# Mutating a minibinder against a Stutzerimonas cysteine hydrolase family protein

The target was a cysteine hydrolase family protein from the Stutzerimonas stutzeri subgroup.

Target sequence: MSLTTNLLHPQRTALLVIDMQRDFCALGGYADQAGMDVSRLRAPIPAIQALLDRARGLGMLVVHTREGHRPDISDLPDTKRRRAEATGAPIGSAGPLGRLLVSGGFGHDLIDELQPRAGEPV

Starting binder sequence: MLTAERREEVRAAFKRQYPGLNVLLVGVDPETGRIRVFLAETRELVEVDYDADDGSLRARPVR

This is the structural model for those sequences.
């Protein structure tokens, strides 16, 4: 089933927008602190906006996700913790946008360009 | 980010909450900066290019 065909059956299809958070898509966030190229991560935002416009116009369920951990990081698996430490950006450490990948922080929130509409789960 | 590991984690959680729906997972490929769409039912991964100048969306299969 093609992408176009899925959009033609909106009652049976949901669009999940994955982790479009400041921690990944803004300078000072987790990805920036880990040495990733934020401009590259931001490049698809217009395409995601266009997909969202199409899905919303068709009445599809739209769901947004966020990646993040409890303030005490008790839910952080050891393997994920060690991988982040190896990049030089430990999860839970302080950064310009708040603690990296911690729920409730400024960096954990979705970017302004892709904010949920009323009725879209997060 | 839409890594293979994250894709499966989200898919599994979504299917538990919405078992009757097809799902399109949309995210950024950190290697290329391109949008990727995962069609969970067929397990197809599609790369989508958006031309901001003319507003076109073009999709091509990725393995």
């Amino acid at each position: 089933m093609s992408l176009t065909t899925n959009l033609l059956h909106p009652q049976r299809t949901a669009l999940l927008v994955i982790d479009m958070q400041r921690d990944f898509c803004a300078l000072g966030g987790y990805a920036d602190q880990a040495g990733m190229d934020v401009s590259r991560l931001r490049a698809p935002i217009p395409a995601i906006q266009a997909l969202l416009d199409r899905a919303r116009g068709l009445g599809m369920l739209v769901v947004h996700t966020r990646e993040g951990h409890r303030p005490d990081i008790s839910d952080l698996p050891d393997t994920k913790r060690r991988r982040a430490e190896a990049t030089g950006a430990p999860i839970g450490s302080a950064g310009p946008l708040g603690r990296l990948l911690v729920s409730g922080g400024f960096g954990h929130d979705l970017i302004d360009e892709l904010q949920p509409r009323a009725g879209e789960p997060v | 980010m839409l890594t293979a590991e994250r894709r499966e984690e989200v898919r599994a959680a979504f299917k538990r909450q919405y078992p009757g729906l097809n799902v399109l997972l949309v995210g950024v490929d950190p290697e290329t900066g391109r949008i990727r769409v995962f069609l969970a039912e067929t397990r197809e991964l599609v790369e989508v290019d958006y031309d901001a100048d003319d507003g076109s969306l073009r999709a091509r299969p990725v393995r």

All structures and binding effects were predicted by computation, and none was measured.

1. M1G, at the binder's N terminus, was predicted to be tolerated. Methionine had rested against target F24, M36 and L41, whereas glycine only grazed the surface. New contacts from binder V10 to target I18 and T65 may have compensated. The starting design remained the template, the best design so far and the basis for the next.

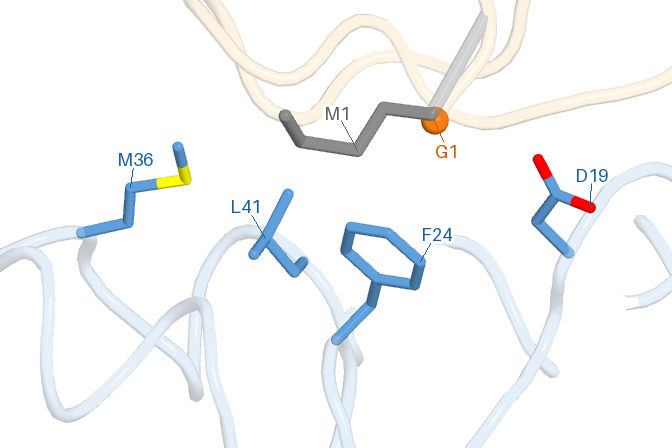
M1G, with the old side chain in gray, the new residue in orange and target D19, F24, M36 and L41 in blue. These views use one predicted model apiece and draw its polar contacts as dashes; only those that persist from model to model count as bonds in the text.

2. L24F with R34Q had a neutral predicted effect. In the binder's first strand, F24 lost leucine's contact with target L15 but kept the backbone hydrogen bonds to target A14 and L16. Such strand pairing uses main-chain atoms, which may explain the tolerance. Binder loop residue 34 only brushed target P44 in either form. Neither mutation was kept.

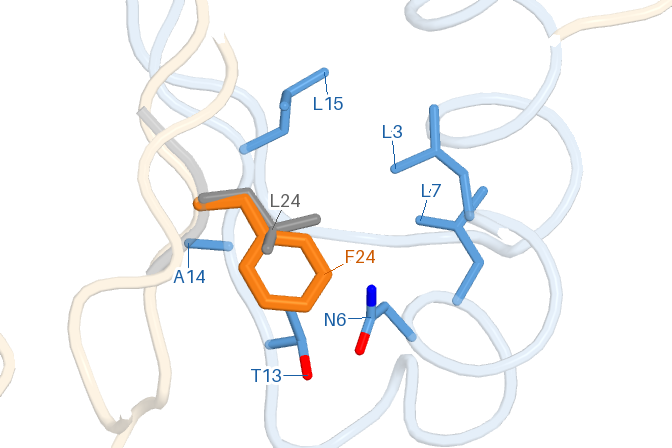
L24F beside target N6, T13, A14 and L15.

3. L25Y with Y50W was predicted to weaken binding. Binder L25, in the first strand, had lain against target L16 and I18, and binder Y50, in the third, against target P46, A47 and A50. Larger rings may have fitted poorly, but the design could not be placed reliably, so the cause was unclear. The template stood.

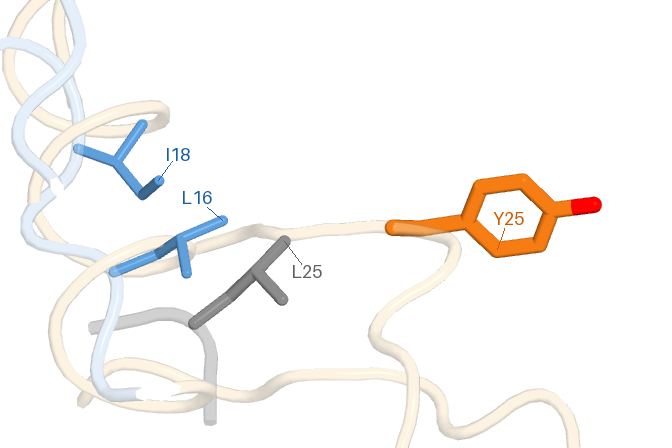
L25Y laid onto the template's pose, near target L16 and I18.

4. L21M with L25A was predicted to be severely damaging and was dropped. Binder loop residue L21 had contacted target R12. Alanine at binder position 25 would leave little side chain to cover target L16 and I18, a plausible cost, although this design also lacked a dependable bound structure.

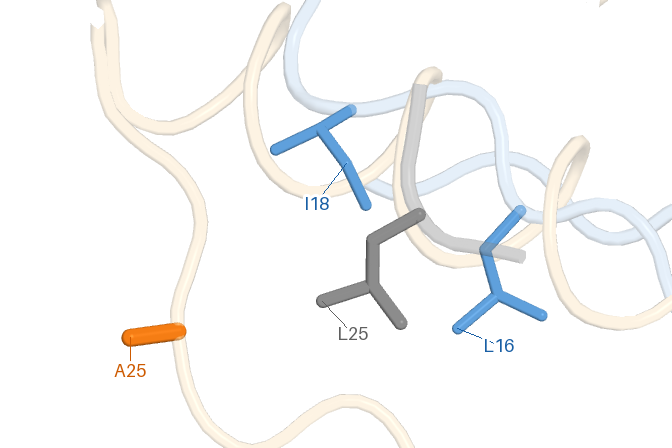
L25A laid onto the template's pose, near target L16 and I18.

5. E44K with Y50R, both in the third strand, left predicted binding about the same. Binder residue 44 lost a faint contact with target M1. Binder R50 no longer reached target A50 but still met P46 and A47, perhaps because its aliphatic stem could stand in for the ring. The template was unchanged.

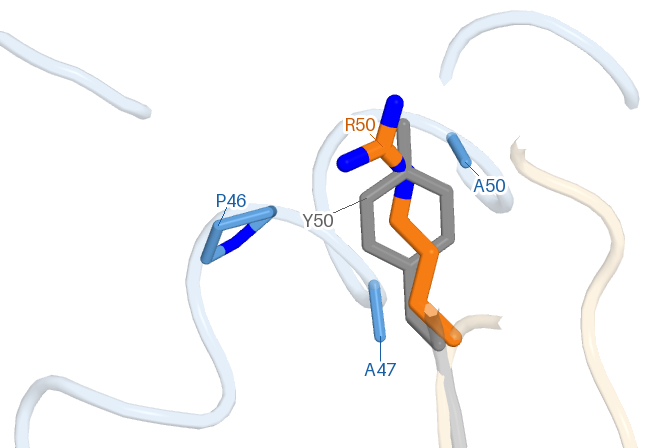
Y50R beside target P46, A47 and A50.

6. For R6F, in the first helix, the predicted effect was negative. Arginine had formed a salt bridge with target D19 and lain against target E67. Phenylalanine met target I18 instead, and the salt bridge from binder E5 to target R83 also disappeared. A hydrophobic contact apparently could not replace charge pairing at this acidic patch, and arginine stayed.

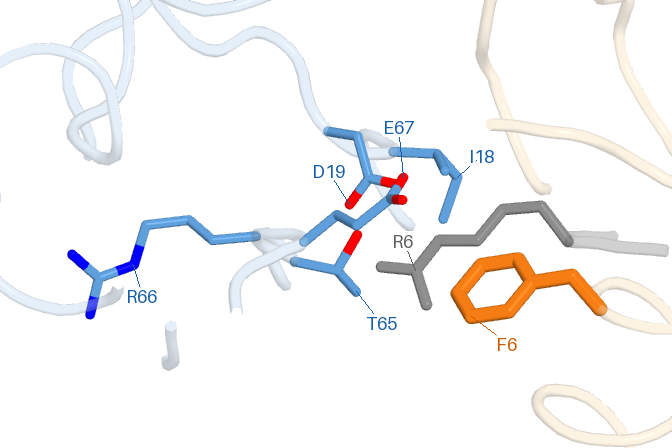
R6F among target I18, D19, T65, R66 and E67.

7. Y50L was predicted to strengthen binding greatly. Where tyrosine had met target P46, A47 and A50, leucine reached target L51, R54, L58 and M60. Binder D51 also gained a salt bridge with target R54, and binder V48 a contact with target L51. The smaller, nonpolar side chain probably let the strand settle better against this largely hydrophobic surface. This design became the template.

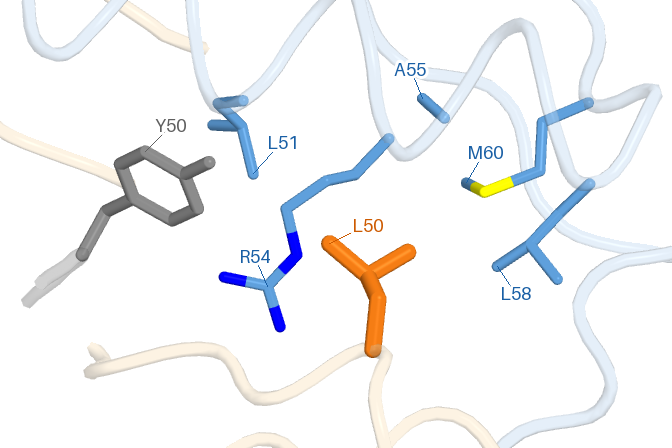
Y50L with the old binder laid onto the new pose, near target L51, R54, L58 and M60.

8. V28P with E44Q was predicted to be advantageous. In the loop after the first strand, valine had contacted target M20, L41 and P44, whereas proline met target D19, M20, F24 and C25. Its ring restricts the backbone and may have steadied the loop there. Binder residue 44 remained peripheral, making proline the likelier contributor, though neither mutation was tested alone. Both were carried forward.

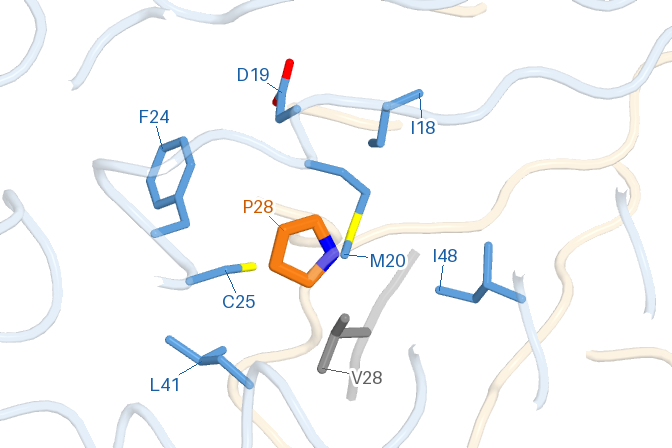
V28P among target D19, M20, F24, C25 and L41.

9. L2F with I35L, both in loops, was predicted to boost binding. Binder F2 kept the contact with target I18, while binder L35 added target P44 to A47 and I48. Binder N22 also gained a hydrogen bond to target N6, and binder L24 gained contacts with target L3 and N6. Either mutation could have improved the hydrophobic fit, and both entered the template.

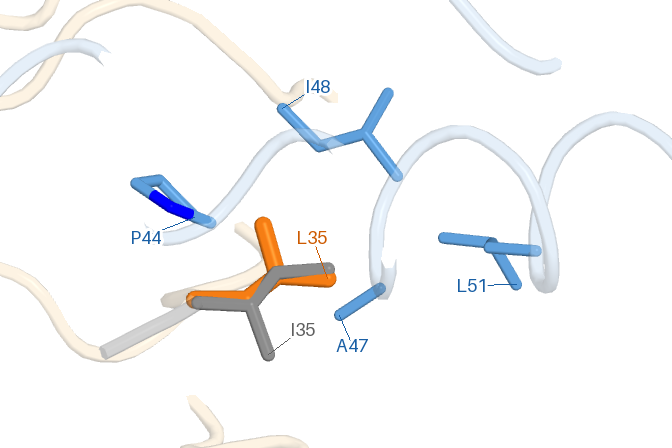
I35L beside target P44, A47, I48 and L51.

10. The design with M1G and E31D was predicted to bind far worse and was discarded. Glycine gave up methionine's packing against target F24 and M36, and binder N22 and L24 lost their contacts near the target's N terminus. New backbone hydrogen bonds, from binder G1 to target D19 and from binder loop residue D31 to target R40, apparently did not compensate. Since M1G was tolerated in design 1, either methionine mattered more in this template or E31D contributed.

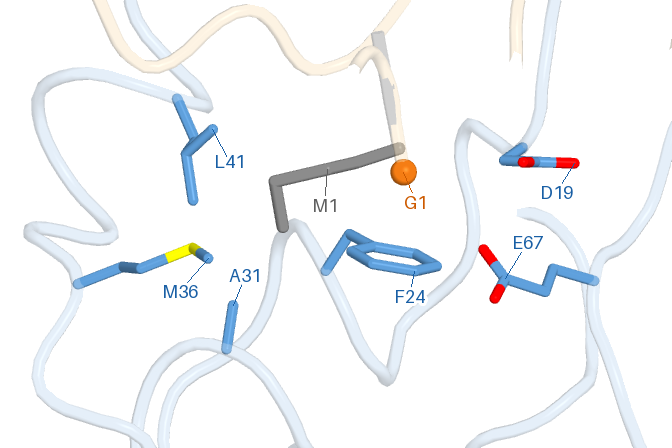
M1G among target D19, F24, M36 and E67.

11. G27K with L50E was predicted to diminish binding. Binder K27, in a loop, packed against target I18, which binder F2 ceased to contact. Binder L50 lay against target P46 and A47 in this template, whereas glutamate only skimmed that helix. Charge on a nonpolar surface and crowding by lysine were both possible causes. Neither mutation was retained.

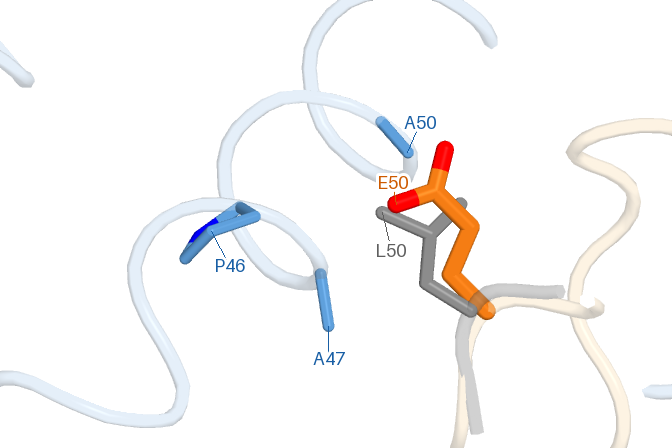
L50E beside target P46, A47 and A50.

12. The predicted effect of L21E with V37M was strongly negative, and the template stood. Binder E21 still met target R12 and added a hydrogen bond to the backbone of target T13, while binder residue 37, in the second strand, stayed marginal. These local contacts did not explain the result, although binder N22 and L24 again lost their hold near the target's N terminus.

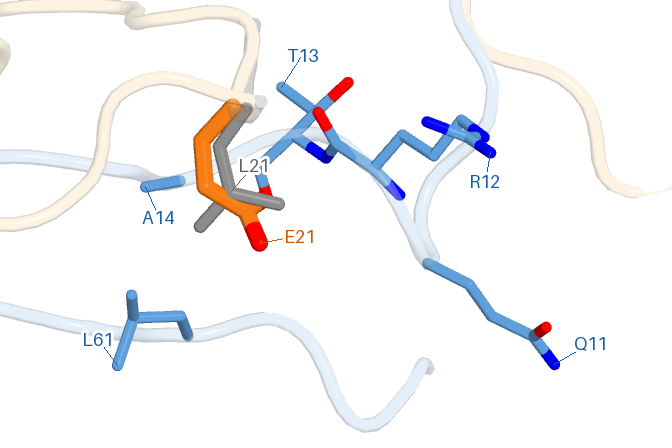
L21E among target Q11, R12, T13, A14 and L61.

13. L25W with T42V was predicted to weaken binding sharply and was not kept. Tryptophan still contacted target L16 and I18, but binder V10 lost target I18 and binder F14 lost target L61. This suggested that the bulky ring displaced the binder's first helix. Binder loop residue 42 lost only a glancing contact with target M1, though its role was not isolated.

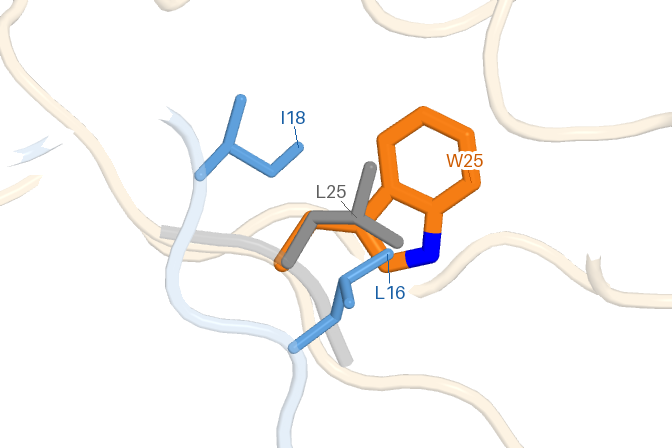
L25W beside target L16 and I18.

14. M1Q with E41D was predicted to be highly damaging. The polar glutamine kept target F24 and the backbone hydrogen bond to target E67 but lost target M36. Binder loop residue 41 had no consistent target contact in either form. The binder shifted, and its N22 and L24 parted from target N6, so the cost may have extended beyond the mutated sites. The template was retained.

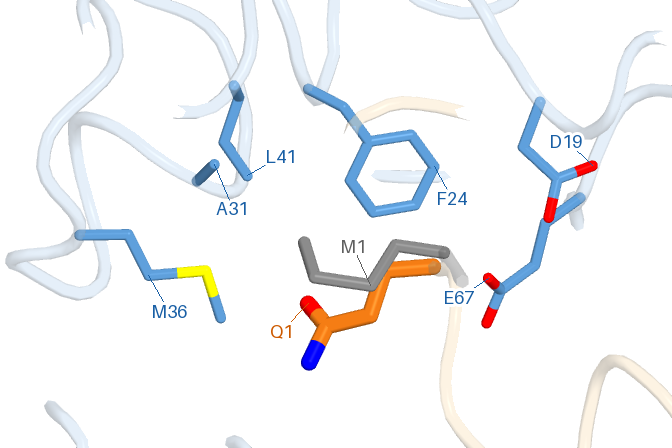
M1Q among target D19, F24, M36 and E67.

15. F14Q with P28E was predicted to be tolerated. In the first helix, binder Q14 kept target L16 but lost A14 and L61. Binder residue 28 moved from target D19, M20 and F24 to L41 and P44. The binder shifted as a whole, and new contacts, including its Y18 with target V63, may have offset the losses. Neither mutation was adopted.

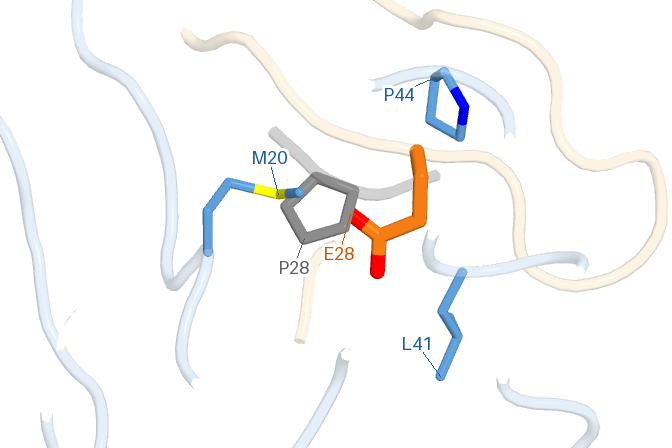
P28E with the old binder laid onto the new pose, near target M20, L41 and P44.

16. With R6E and V10A, both in the first helix, the design was predicted to bind worse. Glutamate replaced the salt bridge with a negative charge close to target D19 and E67, and alanine scarcely reached target I18, which valine had covered. Lost charge pairing would agree with design 6, though repulsion and poorer packing may also have contributed. Both mutations were dropped.

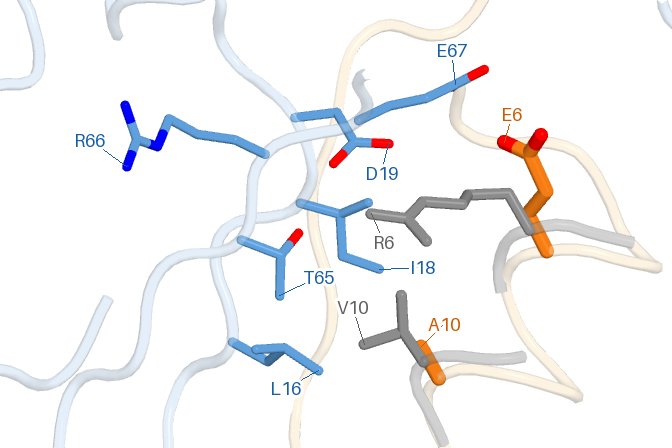
R6E and V10A among target L16, I18, D19, R66 and E67.

The best design overall was design 9, which carried L2F, V28P, I35L, E44Q and Y50L. It was predicted to bind far better than the starting design, with a confidently modelled interface.

Final binder sequence: MFTAERREEVRAAFKRQYPGLNVLLVGPDPETGRLRVFLAETRQLVEVDLDADDGSLRARPVR

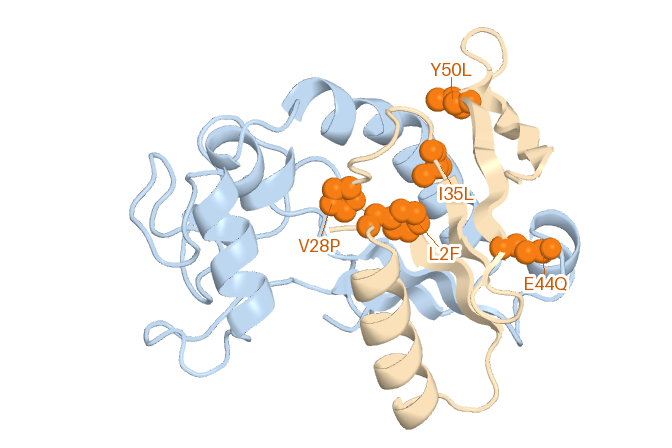
The final complex, with the target in pale blue, the binder in pale orange and side chains that differ from the start as orange spheres.

The predictions favored a binder whose first strand paired, through the backbone of N22, L24 and V26, with target R12, A14, L16 and I18. Hydrophobic side chains surrounded this pairing, with binder F2, V10, F14, V23 and L25 covering target L16 and I18. Leucine appeared to suit binder position 25, since designs with smaller or larger residues there all fared worse, though each carried a second mutation. Beside the acidic target D19 and E67, the predictions favored arginine at binder position 6, accompanied by a salt bridge from binder E5 to target R83.

Along the target helix from P44 to L51, the favored design placed leucines at binder positions 35, 50 and 57, and position 50 had the clearest support. Proline at binder position 28 and methionine at position 1, both near target F24, were favored less certainly, since each could be replaced in one setting. The predictions argued against removing or reversing the charge at binder position 6 and, more tentatively, against resizing residue 25 or placing an acid at position 50.